Walking through substitutions in an antibody Fv against CorC

The target is the bacterial magnesium and cobalt efflux protein CorC, possibly a single domain of it: MSSSSGEIEDEYDEEEDIDFRQLSRHTWTVRALASIEDFNDAFDTHFSDEEVDTIGGLVMQAFGHLPARGESIDIDGYQFKVAMADSRRIIQVHVKLPDDAPQPKLEE

The starting binder is an antibody Fv, VH then VL: VH: EVQLVESGGGLVQPGGSLRLSCVASGLTDDTLAMSWVRQAPGKGLEWVSAIIVNVDKTYYSDSVKGRFTISRDSSMNTLYLQMDSLRVEDTAVYFCARGLDLILRKNRLIPGGLDYWGQGTLVTVSS VL: QSVVTQPPSVSAAPGQKVTISCSGGSFDDGDYFVSWYQQLPGTAPKLLIYDNSKRASGIPDRFSGSKSGTSATLDITGLQTGDEADYYCGTNGDGSSFWVFGGGTKLTVL

Co-folded model of the target and the binder:
Amino acid sequence: MSSSSGEIEDEYDEEEDIDFRQLSRHTWTVRALASIEDFNDAFDTHFSDEEVDTIGGLVMQAFGHLPARGESIDIDGYQFKVAMADSRRIIQVHVKLPDDAPQPKLEE
Amino acid sequence: EVQLVESGGGLVQPGGSLRLSCVASGLTDDTLAMSWVRQAPGKGLEWVSAIIVNVDKTYYSDSVKGRFTISRDSSMNTLYLQMDSLRVEDTAVYFCARGLDLILRKNRLIPGGLDYWGQGTLVTVSS
Amino acid sequence: QSVVTQPPSVSAAPGQKVTISCSGGSFDDGDYFVSWYQQLPGTAPKLLIYDNSKRASGIPDRFSGSKSGTSATLDITGLQTGDEADYYCGTNGDGSSFWVFGGGTKLTVL
Repeated sequence: MSSSSGEIEDEYDEEEDIDFRQLSRHTWTVRALASIEDFNDAFDTHFSDEEVDTIGGLVMQAFGHLPARGESIDIDGYQFKVAMADSRRIIQVHVKLPDDAPQPKLEE
Repeated sequence: EVQLVESGGGLVQPGGSLRLSCVASGLTDDTLAMSWVRQAPGKGLEWVSAIIVNVDKTYYSDSVKGRFTISRDSSMNTLYLQMDSLRVEDTAVYFCARGLDLILRKNRLIPGGLDYWGQGTLVTVSS
Repeated sequence: QSVVTQPPSVSAAPGQKVTISCSGGSFDDGDYFVSWYQQLPGTAPKLLIYDNSKRASGIPDRFSGSKSGTSATLDITGLQTGDEADYYCGTNGDGSSFWVFGGGTKLTVL
């Protein structure tokens, strides 16, 4: 049985409103709680949200287990690297876009 | 390490033109947004112009709109500010500065803080 | 254009704490982020704080920032004579504006 020590991670609440932050031309910080629908809309992708609703869920499903910080996996040419995680969940990933991926759509 | 070096300042008469350059050097090509910020003698910082590099979207303060043009040369990693129809009140030290990151909210890119600054180049507009 | 207001000056003794305020009508909106800059005499500005409260690389933890309501603050503890400088807050603009700075605060260490 897991200990209760991994139940609360209040220190991460400061950034809970920020789903997508661009770090470089092709690299983004993505909040694990960001919805797959919002990610698809922003990046013109088609990841399925039938089984999971969030990017953290998508990444965890692709790993098949709770990954550690620094682990990465490719999903459809997008590299997801775990940037922050606690004992129960992924908090934040870094996403490297394919070189030919479109840039996010912007308001006109 | 990232370094920004401005050049092209000098003395010019009202109505004249100058072109400022800012050369960025360093380890990374991740520059996402660049700004020009000016400081008149004895005054505070005033944002002048910015460019979001990925989408070539430009912004100008109302005080320079229609007179100044920001541009860049990606192959040379150089930012420019073309200043036309200069006025005495444009007298200032002009800094170039790099944006730290961009936040995407509902298809709007929100600039983060300005994390690297050049040492500035002085523009003096007087007769 | 957005107006961002700072007191023109503050002072405190070495070793003390000082708080520099920055007021903006849009600051209670989650789409506005405050950053703080130090400008030592005769030098370029230097980023201290970004995203309201995050320290830039190499900035000691005696510098801290926060944003609440329409106000943001920069706190400096353990004041040193080398902290004597002008301090600016900045934030993203609204509409067609990209950025706006406060008017600056001169910190004197007495």

H: and L: mark the binder's heavy and light chains, and residues without a prefix belong to the target. Numbering runs sequentially along each chain. Every pose and every change in binding below was predicted, not measured.

The site centers on a target strand, F20 to S24, with W28 nearby. On one side lies an acidic loop containing E14, E15 and E16; on another, the tail segment P104 to E107. A42 sits in a helix. The surface therefore offers greasy patches, negative charge and one prominent positive residue, R21. Each step was compared with the running best, and substitutions made together were judged only as a set.

1. Step 1 combined H:D30R in CDR-H1 with H:L102T in CDR-H3. With both in place, the binder's engagement with the target was predicted to be severely impaired, so the start remained the running best. H:D30 had only grazed S24, while H:L102 had shared a backbone-to-backbone H-bond with Q22. The model settled on no reliable pose for the variant, so the contacts cannot say which substitution did the harm.

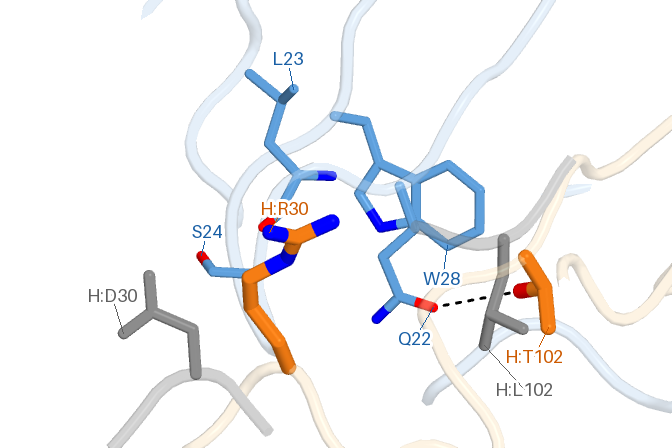
Close-up of H:L102T and H:D30R near target Q22, L23, S24 and W28, with old side chains gray, new ones orange and target residues blue. These views use one predicted model apiece and draw its polar contacts as dashes; the text follows the consensus of the predictions, so the two can differ.

2. Step 2 paired H:L32Y in CDR-H1 with H:R105S in CDR-H3. Per the model, binding moved sharply downward relative to the running best, and neither was kept. H:L32 had packed against Q22, L23 and S24, and the H:R105 side chain had H-bonded to the backbone of D17. Both contacts vanished as the pose shifted, along with the H:D101 salt bridge to R21 and the H:N54 contacts with Q103. Serine is shorter than arginine and uncharged, which may have contributed.

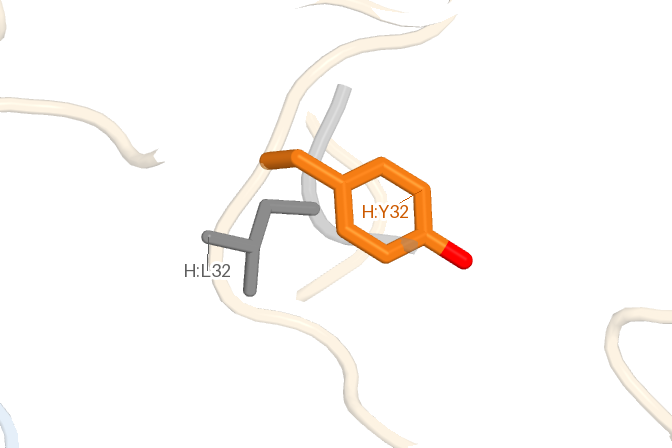
Close-up of H:L32Y, with the old binder laid onto the new pose and no target residue close enough to be drawn.

3. Step 3 brought H:D101E and H:L104D, both in CDR-H3. Binding-wise, the double variant was predicted to be heavily impaired, and the running best stood. H:D101 had packed on R21 and formed a salt bridge with it; H:L104 had packed on F20 and W28 while its backbone paired with F20. No trustworthy pose emerged. A likely problem is the aspartate at 104, which puts a charge where a greasy side chain had met two aromatic ones.

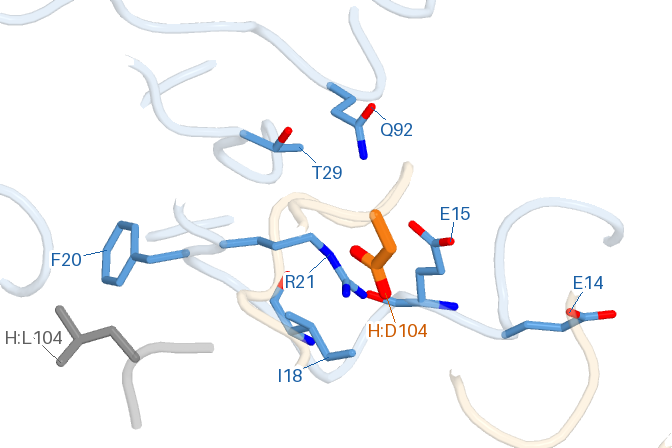
Close-up of H:L104D, laid onto the earlier design's pose, with target E14, E15, I18, F20, R21, T29 and Q92.

4. Step 4 tried H:L102I with H:L109V, again in CDR-H3. H:L102I plus H:L109V: a much worse binder, by prediction, and not carried forward. H:L102 had its backbone H-bond with Q22, and H:L109 had packed on L106. Both replacements stayed greasy, so lost hydrophobic character does not explain the drop, and without a dependable pose the cause stays open.

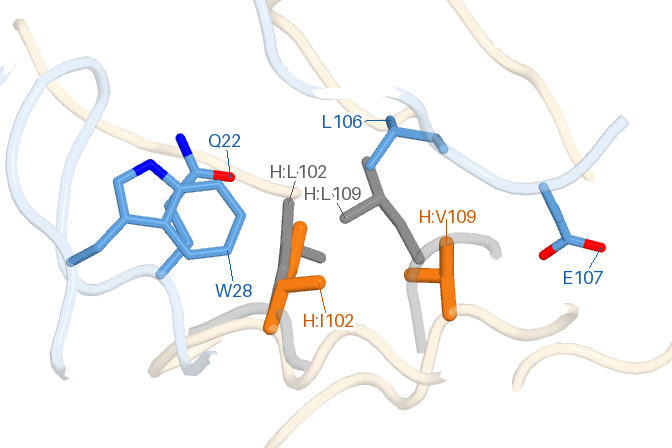
Close-up of H:L102I and H:L109V near target Q22, W28, L106 and E107.

5. Step 5 put H:D30N together with H:L102K. The variant's engagement with the target was predicted to fade badly, leaving the running best unchanged. As before, H:D30 had made only slight contact with S24, and H:L102 had been joined to Q22 through the backbone. The model again gave no pose to rely on, so the contacts offer no explanation.

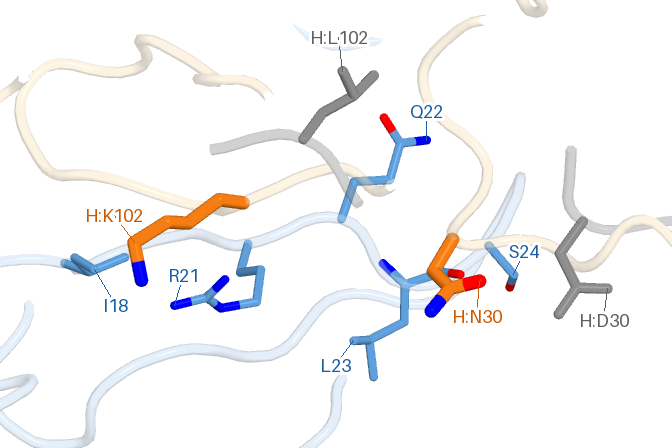
Close-up of H:L102K and H:D30N, laid onto the earlier design's pose, with target I18, R21, Q22, L23 and S24.

6. Step 6 coupled H:V55N in CDR-H2 with H:L102Q. With this pair, engagement with the target was predicted to be impaired, though less drastically, and the running best held. H:Q102 kept the backbone pairing with Q22 and added another H-bond to it. H:V55, however, had packed on L106, and H:N55 scarcely reached it. H:L104 also lost its packing on F20, and L:K54 its salt bridge with E15, while H:D29 gained contacts with R25. Polar asparagine is probably a poorer partner than valine for greasy L106.

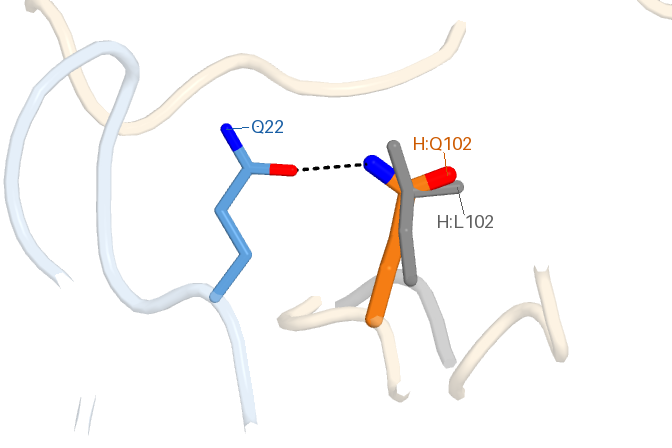
Close-up of H:L102Q beside target Q22.

7. Step 7 joined H:D101G in CDR-H3 with L:D28G in CDR-L1. Per the model, binding moved upward relative to the running best, and both substitutions were carried forward. H:D101 had held R21 by a salt bridge; H:G101 met R21 through a backbone H-bond instead, while L:D51 kept its own salt bridge there. L:28 had no steady target contact before or after. Some other contacts were lost, including the L:K54 salt bridge with E15. Removing two negative charges may have eased repulsion from the target's acidic loop, but the two effects were not separated.

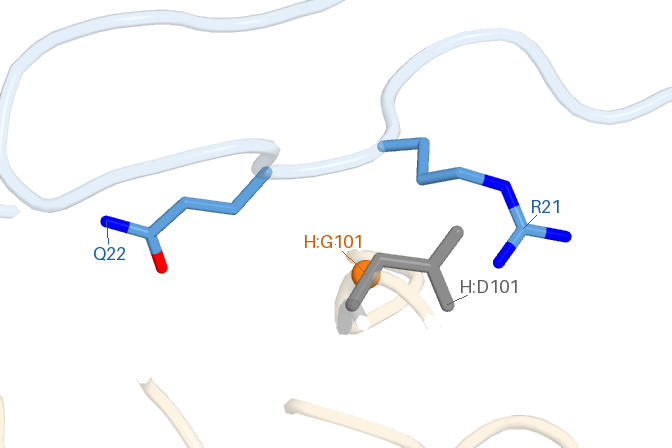
Close-up of H:D101G near target R21 and Q22.

8. Step 8 placed H:G101Y alongside H:R108L, both in CDR-H3. Binding-wise, this variant was predicted to be greatly impaired, and it was dropped. H:G101 had its backbone H-bond to R21, and H:R108 had only brushed E107. No convincing pose came back. Tyrosine is far bulkier than glycine and may not have fitted there, though the loss of arginine at 108 could also have mattered.

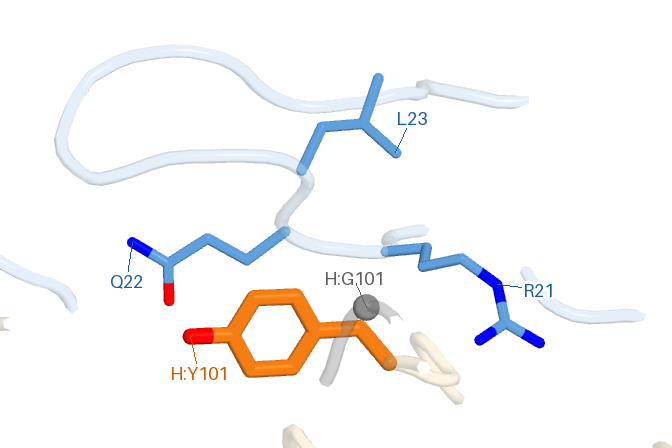
Close-up of H:G101Y, laid onto the earlier design's pose, with target R21, Q22 and L23.

9. Step 9 tested H:L104Q with H:R108H. H:L104Q plus H:R108H: a far worse binder, by prediction, so the running best stayed put. H:L104 now packed on F20, W28 and P104, with its backbone paired to F20, while H:R108 still made only marginal contact with E107. The variant's pose could not be trusted. Polar glutamine probably suits that greasy pocket poorly.

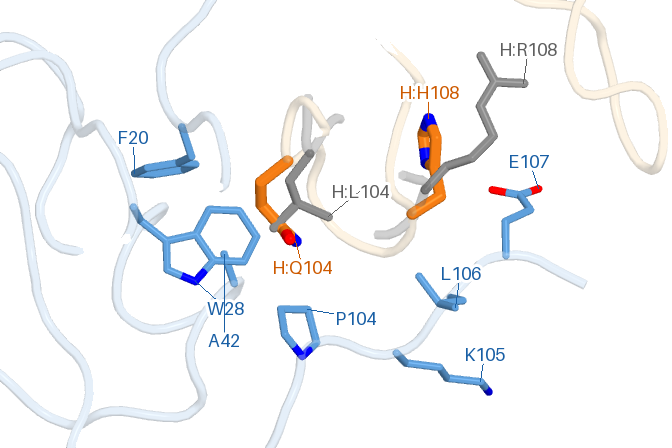
Close-up of H:L104Q and H:R108H near target F20, W28, A42, P104, K105, L106 and E107.

10. Step 10 introduced H:L104Y and H:R105K. The variant's engagement with the target was predicted to intensify, and it became the running best. H:Y104 kept the backbone pairing with F20 and the packing on F20, W28 and P104, then extended to A42 and L106. Its side chain also H-bonded to the backbone of K105. H:R105 had lightly touched E15 and D17, and H:K105 made no steady contact here. The larger aromatic ring, with its polar hydroxyl, plausibly accounts for the gain.

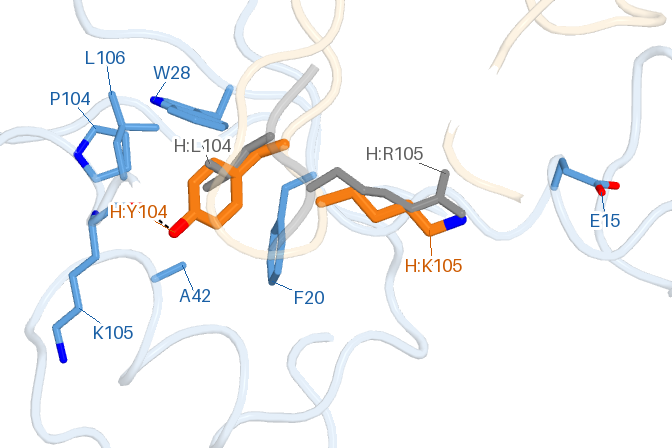
Close-up of H:L104Y and H:R105K near target E15, F20, W28, A42, P104, K105 and L106.

11. Step 11 combined H:N107D in CDR-H3 with L:D51E in CDR-L2. With both, engagement with the target was predicted to be roughly preserved, and the running best was retained. H:D107 kept its packing on L106 and E107 and its backbone pairing with E107. L:E51 kept the salt bridge with R21 but lost packing on I18. H:G101 and H:I103 also lost contacts with R21. Keeping the acid at L:51 probably preserved the main attraction to R21.

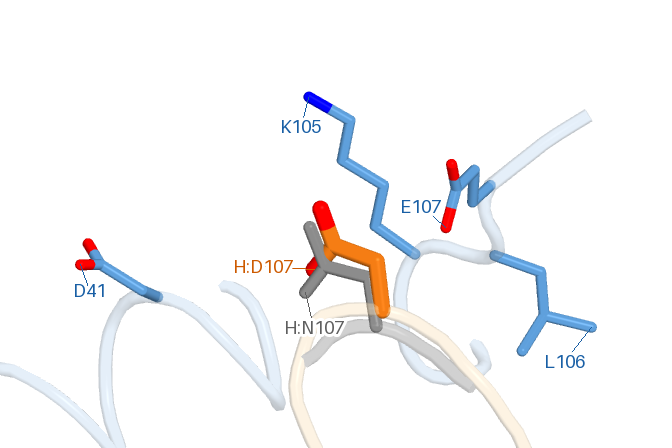
Close-up of H:N107D near target D41, K105, L106 and E107.

12. Step 12 paired H:D30L in CDR-H1 with L:D29S in CDR-L1. Per the model, binding moved upward, and both substitutions joined the running best. H:D30 had just grazed L23 and S24, and H:L30 made no steady contact; L:29 had none before or after. The pose shifted, and L:S53 gained an H-bond to E15. Losing two more acids may have helped near the acidic loop, but the contacts do not settle it.

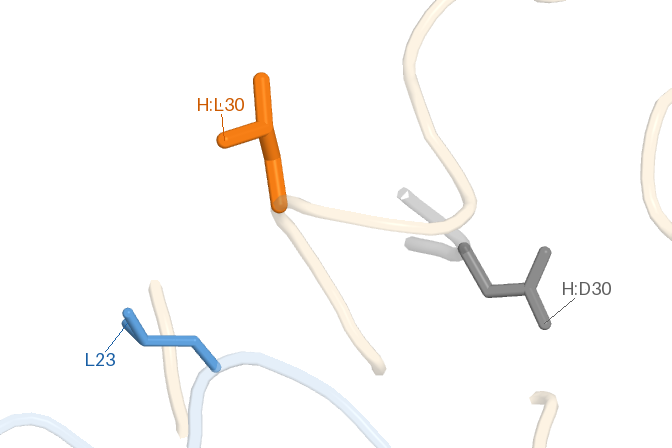
Close-up of H:D30L near target L23, with the old binder laid onto the new pose.

13. Step 13 tried H:Y104F with H:N107T. Binding-wise, the variant was predicted to be strongly impaired, and the running best was kept. H:F104 still packed on F20, W28, A42 and P104, but lost its contacts with K105 and L106, including the side-chain H-bond to the K105 backbone. H:T107 kept its backbone pairing with E107 but no longer packed on L106. Phenylalanine lacks tyrosine's hydroxyl, a likely part of the loss, though H:N107T may share the blame.

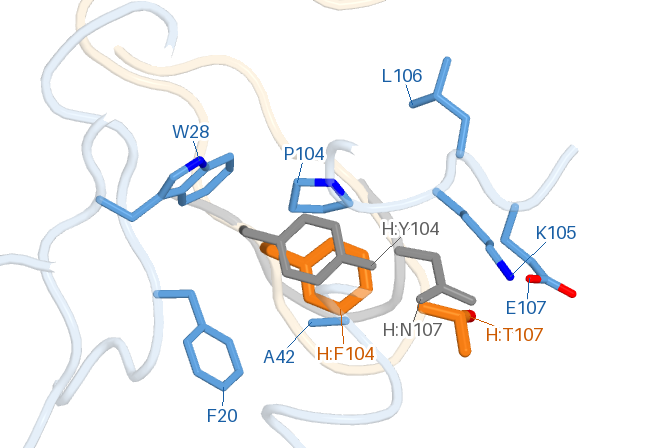
Close-up of H:Y104F and H:N107T near target F20, W28, A42, P104, K105, L106 and E107.

14. Step 14 put H:L109P in CDR-H3 with L:N52T in CDR-L2. H:L109P plus L:N52T: a much worse binder, by prediction, and neither was adopted. H:P109 still packed on L106, but L:T52 lost the packing on E15 that L:N52 had provided. H:Y104 turned toward Q22, giving up A42 and its H-bond to the K105 backbone, and H:G101 lost its H-bond to R21. Proline stiffens a backbone, which may have disturbed the loop.

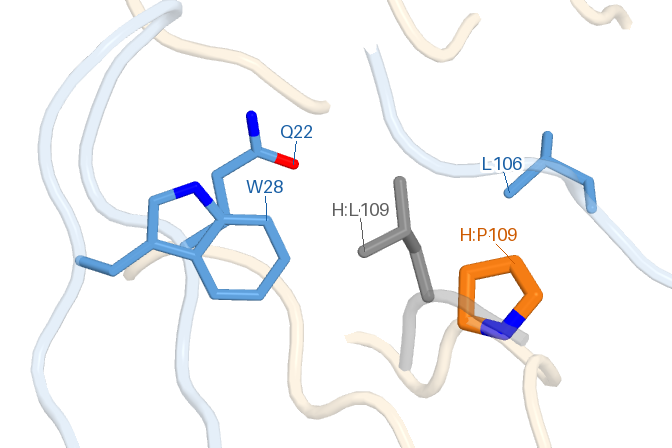
Close-up of H:L109P near target Q22, W28 and L106.

The design from step 12 was therefore the overall best, predicted to bind far better than the start. It carries H:D30L, H:D101G, H:L104Y, H:R105K, L:D28G and L:D29S: VH: EVQLVESGGGLVQPGGSLRLSCVASGLTDLTLAMSWVRQAPGKGLEWVSAIIVNVDKTYYSDSVKGRFTISRDSSMNTLYLQMDSLRVEDTAVYFCARGLGLIYKKNRLIPGGLDYWGQGTLVTVSS VL: QSVVTQPPSVSAAPGQKVTISCSGGSFGSGDYFVSWYQQLPGTAPKLLIYDNSKRASGIPDRFSGSKSGTSATLDITGLQTGDEADYYCGTNGDGSSFWVFGGGTKLTVL

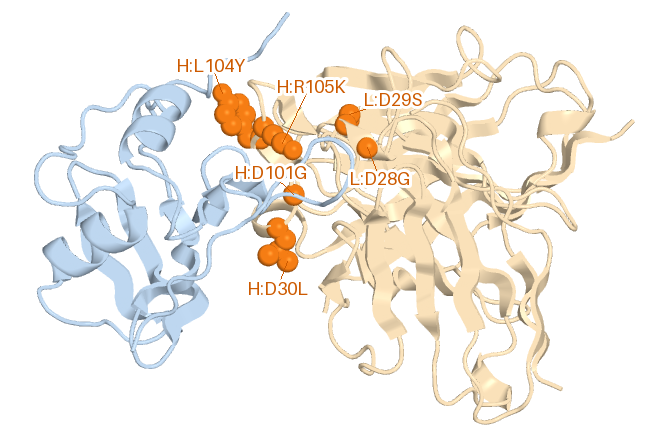
The whole final complex, with the target pale blue, the binder pale orange and the side chains that differ from the start shown as orange spheres.

What does this target want from a binder? The predictions favor a CDR-H3 that lies along the F20 strand and reaches the tail segment. H:104 looks central: tyrosine was favored over leucine, while aspartate, glutamine and phenylalanine all fared badly, each with a partner substitution. A large aromatic side chain that can also H-bond seems to suit the pocket formed by F20, W28, A42, P104 and L106.

At H:102, leucine is the safest choice; threonine, isoleucine, lysine and glutamine all came out worse, though never alone. At H:101, glycine was favored, while glutamate and tyrosine appeared in failed pairs. H:109 is best left as leucine against L106, and H:32 as leucine against Q22 and S24. H:107 tolerated aspartate, but threonine came with a large loss.

R21 wants an acid at L:51, where aspartate and glutamate served about equally. Near the acidic loop, the predictions favor fewer negative charges on the binder, and in the final model H:K105 forms a salt bridge with E16. L:N52 and L:S53 both touch E15 and seem worth keeping. The things to avoid are charged or non-aromatic polar side chains at H:104, bulk at H:101 and proline at H:109, with the caution that paired substitutions leave each individual effect uncertain.